A nanobody against a PqqD family protein

The target is a PqqD family protein from an Oscillospiraceae bacterium.

Target sequence: MRRKHMKRNENYILRQVADEYILVPLTSDFDFNGIIALNEVGKEIYDLLPQVASQEELIERLYATFDAPREEITADAEGFLAALREEKILLD

Starting nanobody, numbered sequentially along the chain: QVQLQESGGGLVQAGGSLRLSCAVSGSNFRINGMGWYRQAPGKQREFVASIHSFAMRIYRDSVKGRFTISRDNAKNTVYLQMNSLKPEDTAVYYCNAKVFTDDRLGEADNYWGQGTQVTVSS

In silico complex, binder last:
């Protein structure tokens, strides 16, 4: 049985430009007012999204990776995921 | 009640720099995202830049590489560093924040500052 994963909008691709990671829409039909830039940690979270089934699993992966309090990791992940959902980059 | 206060606008020659600040105050709020819009006379308000979390920034195409948005979470303050300014950047700059002020329903409300004038002379 196939494991369900968090779903990214397939009309975006991630490209590195200098020390930033830019989400580039594949079609002009997704034109919105900006160029979306992620930092290194944002790129790492973005890459993990298709590998996890839930926000809780994402937080567990991040907690295993970063030397930070779980409350800080949780708040940061929640805020970032909310931003991705608002821009329709993360599709639930 | 949430309030936004902008500062840092002014008159500057083309090629110059300005740094705008926007502080959010109030109680029982959580910021989802903050950003800057601008409006020149006779034009519609347009998006400039936003910061949605520690990890994600969005820029209008025409300002990417010249403007940098940043945030100091301890002060609930967002900054817009504007470099290589052009006369076309002349506008009133408005701070915007998307804020959860009530945990009911989980909806964020938009709050706006009063605006700060930026004038870039040639």
């Amino acid at each position: 049985m196939r494991r369900k994963h968090m779903k990214r909008n397939e009309n975006y691709i991630l490209r590195q430009v200098a020390d930033e990671y830019i989400l580039v829409p594949l079609t002009s039909d997704f034109d919105f007012n900006g160029i979306i830039a992620l930092n290194e940690v944002g790129k790492e979270i973005y890459d993990l999204l298709p590998q996890v089934a839930s926000q809780e699993e994402l937080i567990e992966r991040l907690y295993a990776t970063f030397d930070a309090p779980r409350e800080e990791i949780t708040a940061d992940a929640e805020g970032f995921l909310a931003a991705l959902r608002e821009e329709k980059i993360l599709l639930d | 009640q949430v309030q936004l206060q902008e500062s840092g606008g002014g008159l500057v020659q083309a090629g110059g720099s300005l740094r705008l600040s926007c502080a959010v105050s109030g109680s029982n709020f959580r910021i989802n995202g903050m950003g800057w819009y601008r409006q020149a006379p006779g034009k519609q308000r347009e998006f400039v830049a936003s910061i949605h979390s520690f990890a994600m920034r969005i820029y209008r195409d025409s300002v990417k590489g010249r403007f940098t948005i940043s945030r100091d979470n301890a002060k609930n303050t967002v900054y817009l560093q504007m470099n290589s300014l052009k006369p076309e950047d002349t506008a009133v700059y408005y701070c915007n924040a998307k804020v959860f002020t009530d945990d009911r329903l989980g909806e964020a409300d938009n709050y706006w500052g009063q605006g700060t004038q930026v004038t870039v002379s040639s």

Every structure and binding outcome described here is a prediction, and none comes from measurement.

The first round makes R57M/I58L in CDR2 and scores above the starting design. Met57 keeps arginine's backbone hydrogen bond to target Ala37 and also rests against that residue. Leu58 stays against target Ile36 and Glu87 while exchanging Gly34 for Phe32. Elsewhere, binder Phe47 reaches Phe32, and binder Ser53 gains hydrogen bonds to the backbone of target Asp76 and Phe80. Better nonpolar packing may explain the gain, and the pair is carried forward in the parent sequence.

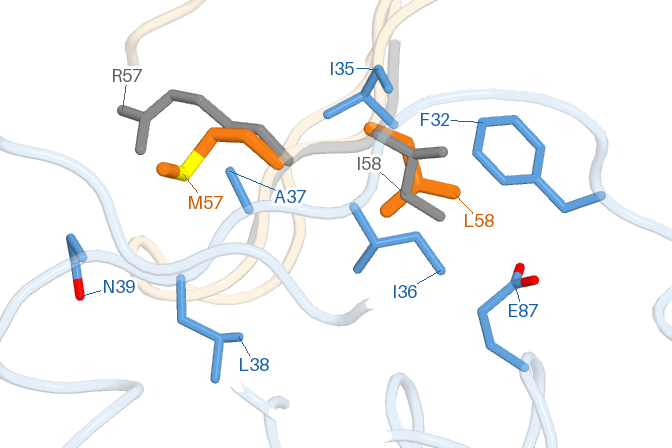
R57M/I58L beside target Phe32, Ile36 and Ala37, with old side chains gray, new ones orange and target residues blue. The close-ups each come from a single predicted structure, whose polar contacts are dashed; the description keeps to bonds found in a majority of the models.

Round two, F54W/K98M, scores below the parent sequence. In CDR2, Trp54 retains the backbone hydrogen bond to target Asn39 and leans on Asp76. In CDR3, uncharged Met98 cannot form lysine's salt bridge to target Glu86 and finds no lasting partner. That loss is a plausible cost, although the larger ring may also matter.

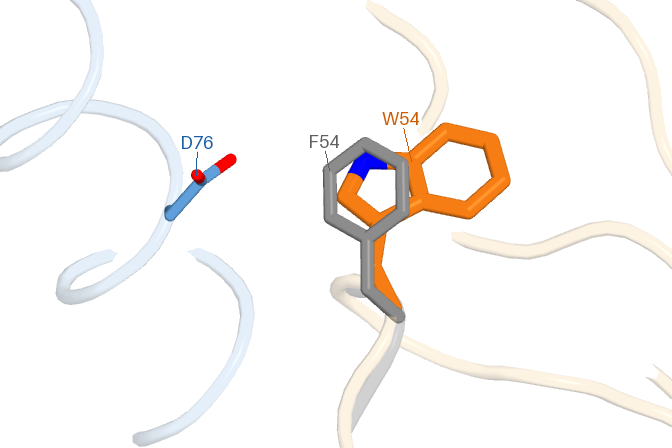
F54W near target Asp76.

With A55K/M57I in CDR2, the design scores far below the parent sequence, and no reliable complex is predicted. Ala55 had touched target Phe80, and both replaced residues had made backbone hydrogen bonds to the target, at Asn39 and Ala37. A long, charged lysine or an isoleucine branching close to the backbone could disturb that pairing.

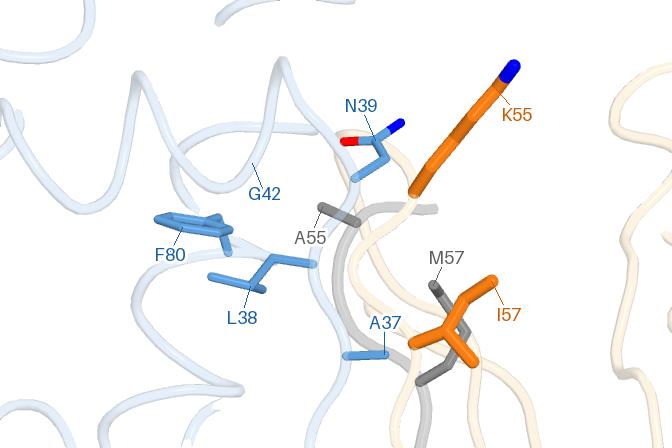
A55K/M57I with target Ala37, Asn39 and Phe80.

A55W/L58H also scores far below the parent sequence. Trp55 keeps the bond to target Asn39 and reaches past Phe80 to Val41, Gly42, Ile45, Leu62, Asp76 and Ala77. However, His58 loses target Glu87, and binder Ser53 loses its hydrogen bonds. The indole may be wedging the loop out of place despite touching more of the target.

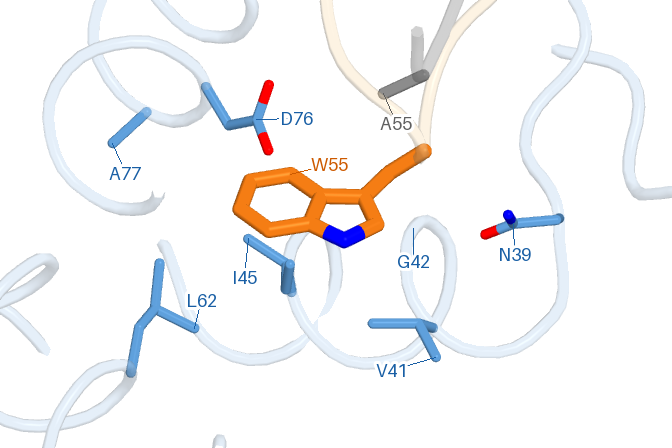
A55W among target Val41, Gly42, Ile45 and Asp76.

Round five introduces S53R/L58F, both in CDR2, and scores far below the parent sequence. Arg53 forms a salt bridge with target Asp76 but gives up serine's backbone-directed hydrogen bonds and its contact with Phe80. Phe58 keeps leucine's partners, target Phe32, Ile36 and Glu87. Suspicion falls on arginine, which may be too long to sit close to the target helix.

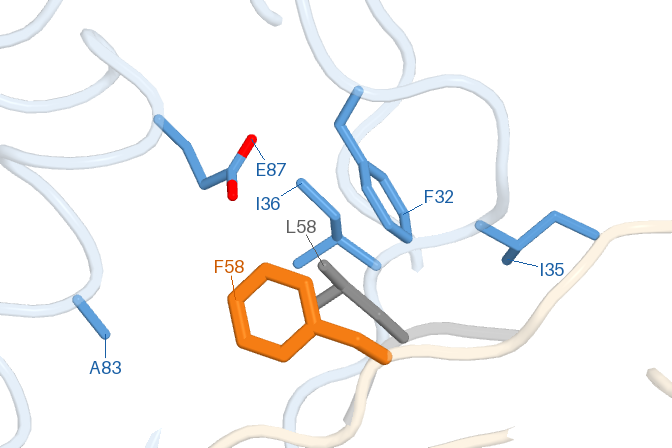
L58F beside target Phe32, Ile36 and Glu87.

The combination M56L/L58I/K98L scores far below the parent sequence. In CDR2, Leu56 covers the same nonpolar patch as methionine, formed by target Ile36, Leu38, Phe80, Ala83 and Leu84, and Ile58 keeps its neighbors too. What disappears is the salt bridge from position 98 to target Glu86, along with binder Phe47's contact with target Phe32. Either loss could contribute.

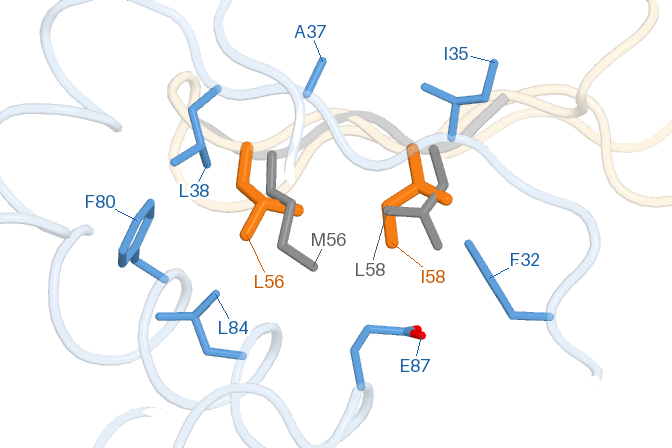
M56L/L58I with target Phe32, Leu38, Phe80 and Leu84.

Round seven pairs N32P in CDR1 with Y59D in CDR2, and the result scores far below the parent sequence. Like asparagine, Pro32 only grazes the target around Gly79. Tyr59 had paired its backbone with target Ile35, whereas Asp59 merely brushes Asn33 and Gly34. The nanobody shifts and its Ser53 leaves target Phe80, suggesting that the lost pairing helped hold CDR2 in register.

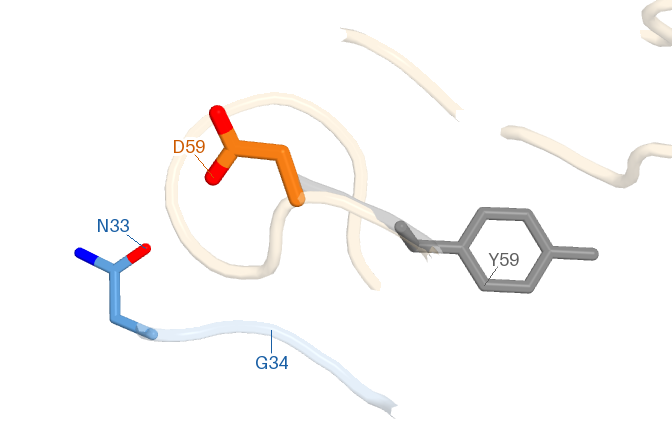
Y59D near target Asn33 and Gly34, with the old binder overlaid on the new pose.

A55F/Y59L/K98R scores far below the parent sequence. Leu59 preserves the backbone bond to target Ile35, and Arg98 the salt bridge to Glu86. Phe55 extends to target Val41, Gly42, Ile45 and Asp76, much as tryptophan did. No lost contact accounts for the drop, though crowding at position 55 would fit the earlier results.

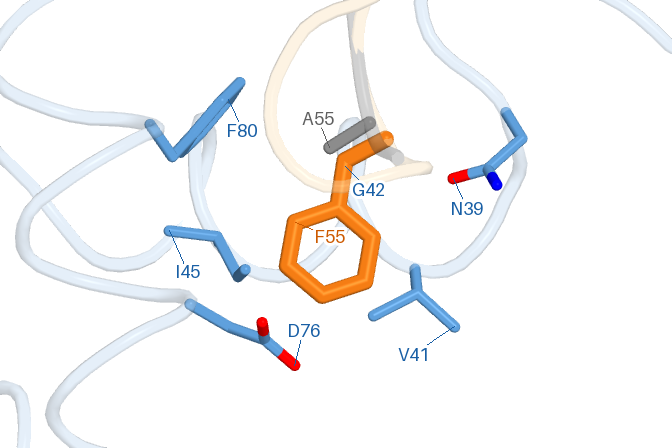
A55F among target Val41, Gly42, Ile45 and Phe80.

In round nine, S53D/L58F scores far below the parent sequence. Asp53 gives up serine's hydrogen bonds and places a negative charge beside target Asp76, where repulsion is expected. Phe58 again keeps leucine's partners. Since both charges have now fared poorly at position 53, size may matter as well as charge.

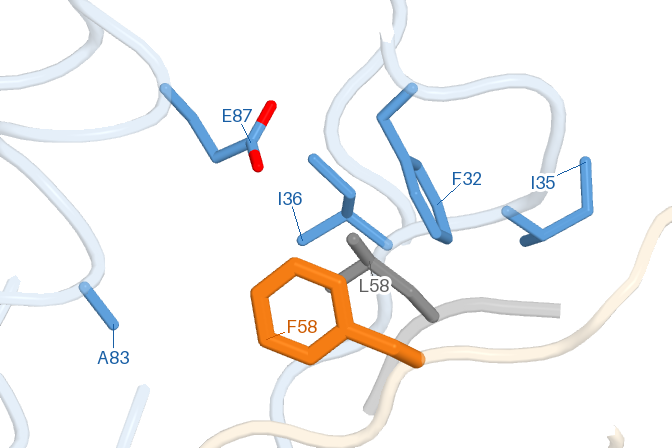
L58F with target Phe32, Ile36, Ala83 and Glu87.

The next round, N32D/S53N, scores far below the parent sequence. Asp32 remains at the fringe, near target Gly79. Asn53 still hydrogen bonds to the backbone of target Asp76, but lies against Asp76 and Gly79 and loses Phe80. Even this modest enlargement may fit badly, although the added charge at position 32 could share the blame.

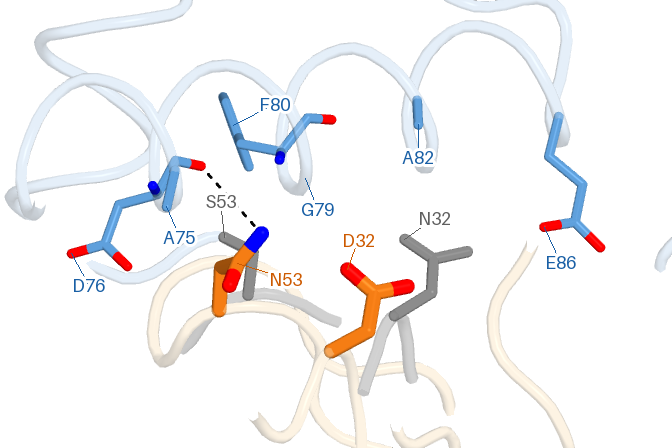
N32D/S53N near target Asp76, Gly79 and Phe80.

Round eleven makes M56L/M57L/L58F and scores above the parent sequence. Leu56 concentrates on target Leu38, Phe80 and Leu84, letting go of Ile36 and Ala83. Phe58 covers both of those while retaining Phe32 and Glu87, and Leu57 keeps the backbone bond to Ala37. Binder Ser53 trades its backbone-directed bonds for a different hydrogen bond to target Asp76, and binder Phe54 gains contact with Val41 and a backbone bond to Asp76.

Leu56 and Phe58 each appeared in poorer designs, so they may complement one another here, or their earlier companions may have been the problem. All three mutations enter the parent sequence.

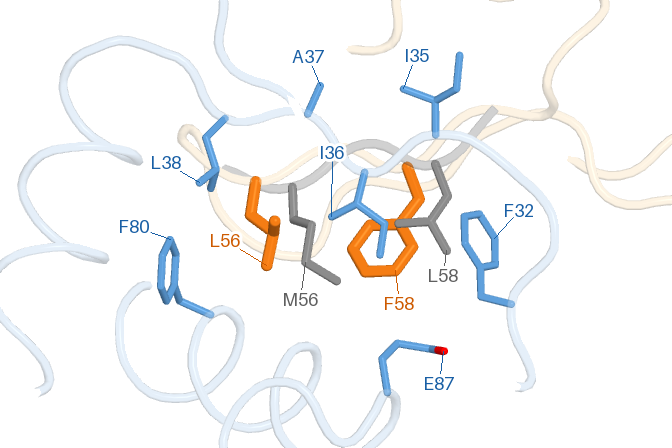
M56L/L58F with target Phe32, Ile36, Leu38 and Phe80.

L56I/L57V/Y59A scores far below this new parent sequence and yields no dependable binding pose. The replaced residues had supplied the packing around target Leu38 and the backbone bonds to Ala37 and Ile35. Adjacent β-branched side chains may fit this stretch poorly, and removing the tyrosine ring could also unsettle it.

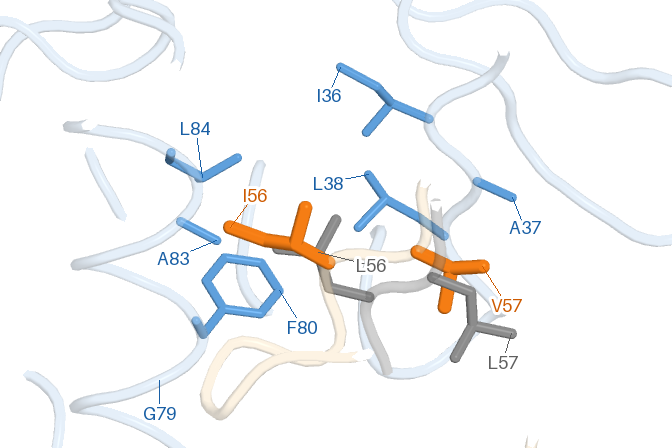
L56I/L57V overlaid on the earlier design's pose, near target Ala37, Leu38 and Phe80.

Round thirteen, F54Y/L57I/F58I, likewise scores far below the parent sequence, with the nanobody's placement left uncertain. The mutations add a hydroxyl to a ring that lay against target Val41 and Asp76, remove the ring beside Phe32, and again put a β-branch opposite Ala37. Their effects cannot be separated.

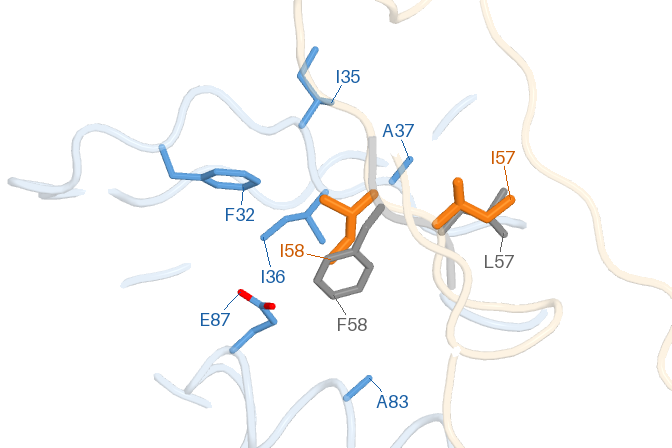
L57I/F58I with target Phe32, Ile36 and Ala37.

With F54I/F58H, the design scores below the parent sequence. Ile54 keeps the backbone bond to target Asn39 but loses the one to Asp76 and the contact with Val41. His58 gains a hydrogen bond to target Glu87 and loses Ala83, while binder Arg30 in CDR1 loses a salt bridge to Glu78. The new polar bond apparently does not repay these losses.

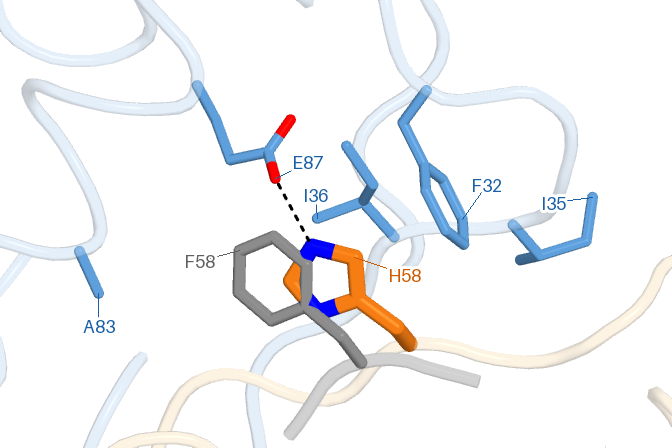
F58H beside target Phe32, Ile36 and Glu87.

N32M/F54I scores below the parent sequence too. Met32 settles against target Glu78, which asparagine only skimmed. Ile54 retains its bond to target Asn39 but parts from Val41 and Asp76. Both designs containing Ile54 lose Val41, which suggests that phenylalanine spans this surface better.

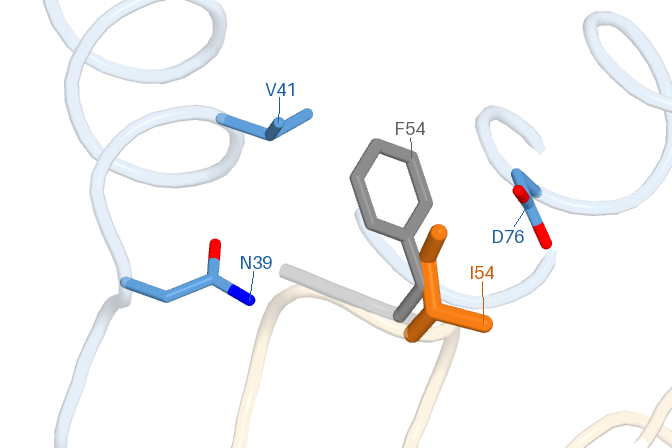
F54I near target Asn39, Val41 and Asp76.

Round sixteen tests L57W/K98H, which scores far below the parent sequence. No convincing complex emerges. Tryptophan may be too bulky where the binder's backbone meets target Ala37, and mostly neutral histidine is a poor substitute for lysine opposite Glu86.

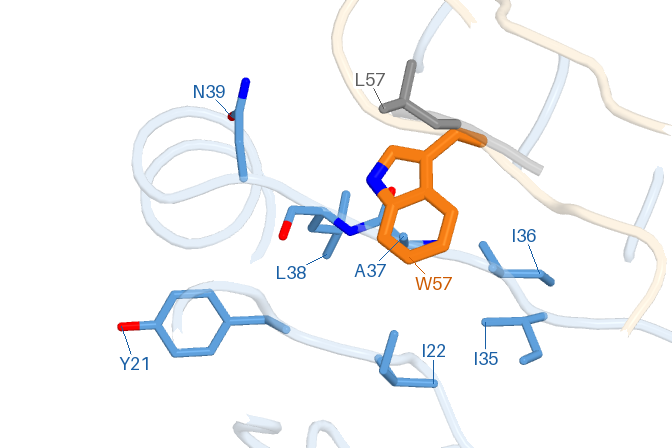
L57W overlaid on the earlier design's pose, near target Tyr21, Ile22 and Ala37.

S53G/F100R scores above the parent sequence. Gly53 gives up serine's hydrogen bond to target Asp76 and only lightly meets the helix. In CDR3, where Phe100 had no stable partner, Arg100 forms a salt bridge with target Glu78. CDR1 engages as well, with binder Arg30 against target Ala75 and binder Asn32 hydrogen bonded to Glu78 and the Ala75 backbone. Glycine may make room while arginine supplies a complementary charge, but neither is tested alone. Both join the parent sequence.

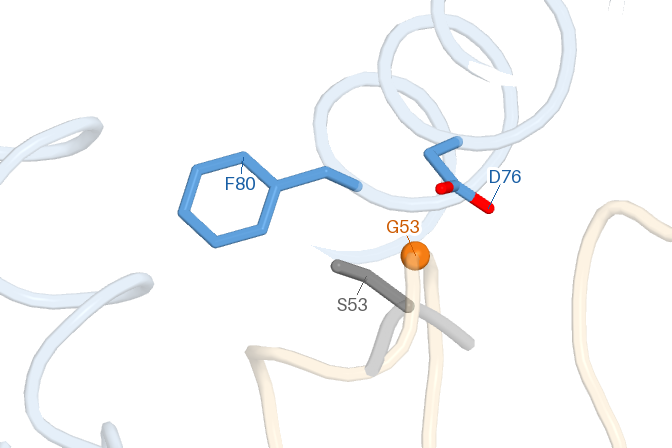
S53G beside target Asp76 and Phe80.

In round eighteen, L57I/F58A scores far below the parent sequence. Ile57 keeps the backbone bond to target Ala37 but loses leucine's packing against Ala37 and Asn39. Ala58 only grazes target Ile35 and Ile36, leaving Phe32, Ala83 and Glu87. A salt bridge regained between binder Lys98 and target Glu86 does not appear to offset the lost packing.

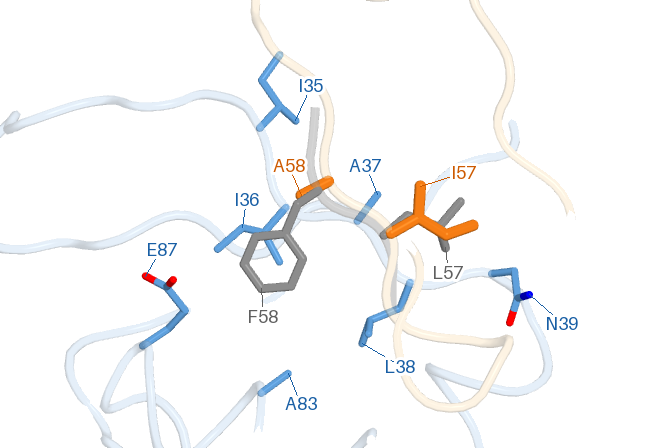
L57I/F58A with target Ile36, Ala37, Ala83 and Glu87.

The mutations L56Y/L57M give a design that scores far below the parent sequence. Tyr56 adds target Ile36 to leucine's contacts, and Met57 stays at Ala37 but loses Asn39. Binder Phe58 moves from target Ala83 and Glu87 toward Gly34 and Ile35. Since Met57 served in an earlier parent sequence, the likelier cause is tyrosine displacing the neighboring ring.

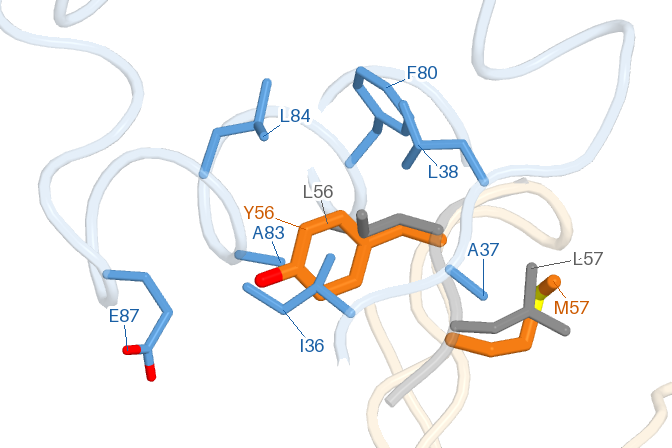
L56Y/L57M with target Ile36, Ala37, Leu38 and Phe80.

The best design overall comes from round seventeen. It carries S53G/M56L/R57L/I58F/F100R, scores far above the starting design and has a confidently predicted interface.

Final sequence: QVQLQESGGGLVQAGGSLRLSCAVSGSNFRINGMGWYRQAPGKQREFVASIHGFALLFYRDSVKGRFTISRDNAKNTVYLQMNSLKPEDTAVYYCNAKVRTDDRLGEADNYWGQGTQVTVSS

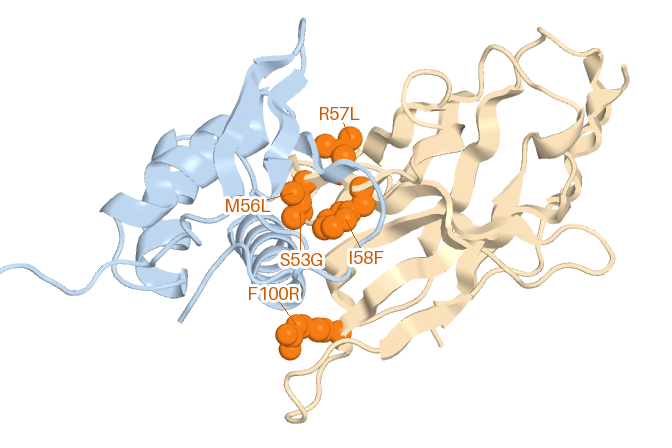
The final complex, with the target pale blue, the binder pale orange and side chains that differ from the start as orange spheres.

The predictions favor a binder whose CDR2 lies along the target's strand, with the backbones of Ala55, Leu57 and Tyr59 bonded to target Asn39, Ala37 and Ile35. Nonpolar side chains of matched size complete this core: Leu56 against target Leu38, Phe80 and Leu84, Phe58 against Phe32, Ile36 and Ala83, and Phe54 against Val41. Positions 53 and 55 do best when small, with glycine or serine at the former and alanine at the latter. Position 57 suits leucine or methionine.

At the rim, the predictions favor positive residues facing the target's acids. Binder Arg30 and Arg100 pair with target Glu78, assisted by a hydrogen bond from binder Asn32, while framework Arg71 and Lys64 pair with target Asp76 and Glu20. Every design that replaces Lys98 scores lower, although its bridge to target Glu86 is absent from the final complex.

The changes to avoid are larger or charged residues at 53 and 55, β-branching or tryptophan at 57, tyrosine at 56, alanine or histidine at 58, and replacement of Phe54 or Tyr59. Because each was tried alongside other mutations, these are inferred preferences. Together they suggest that this target rewards a close, undisturbed fit of CDR2 more than a greater spread of contacts.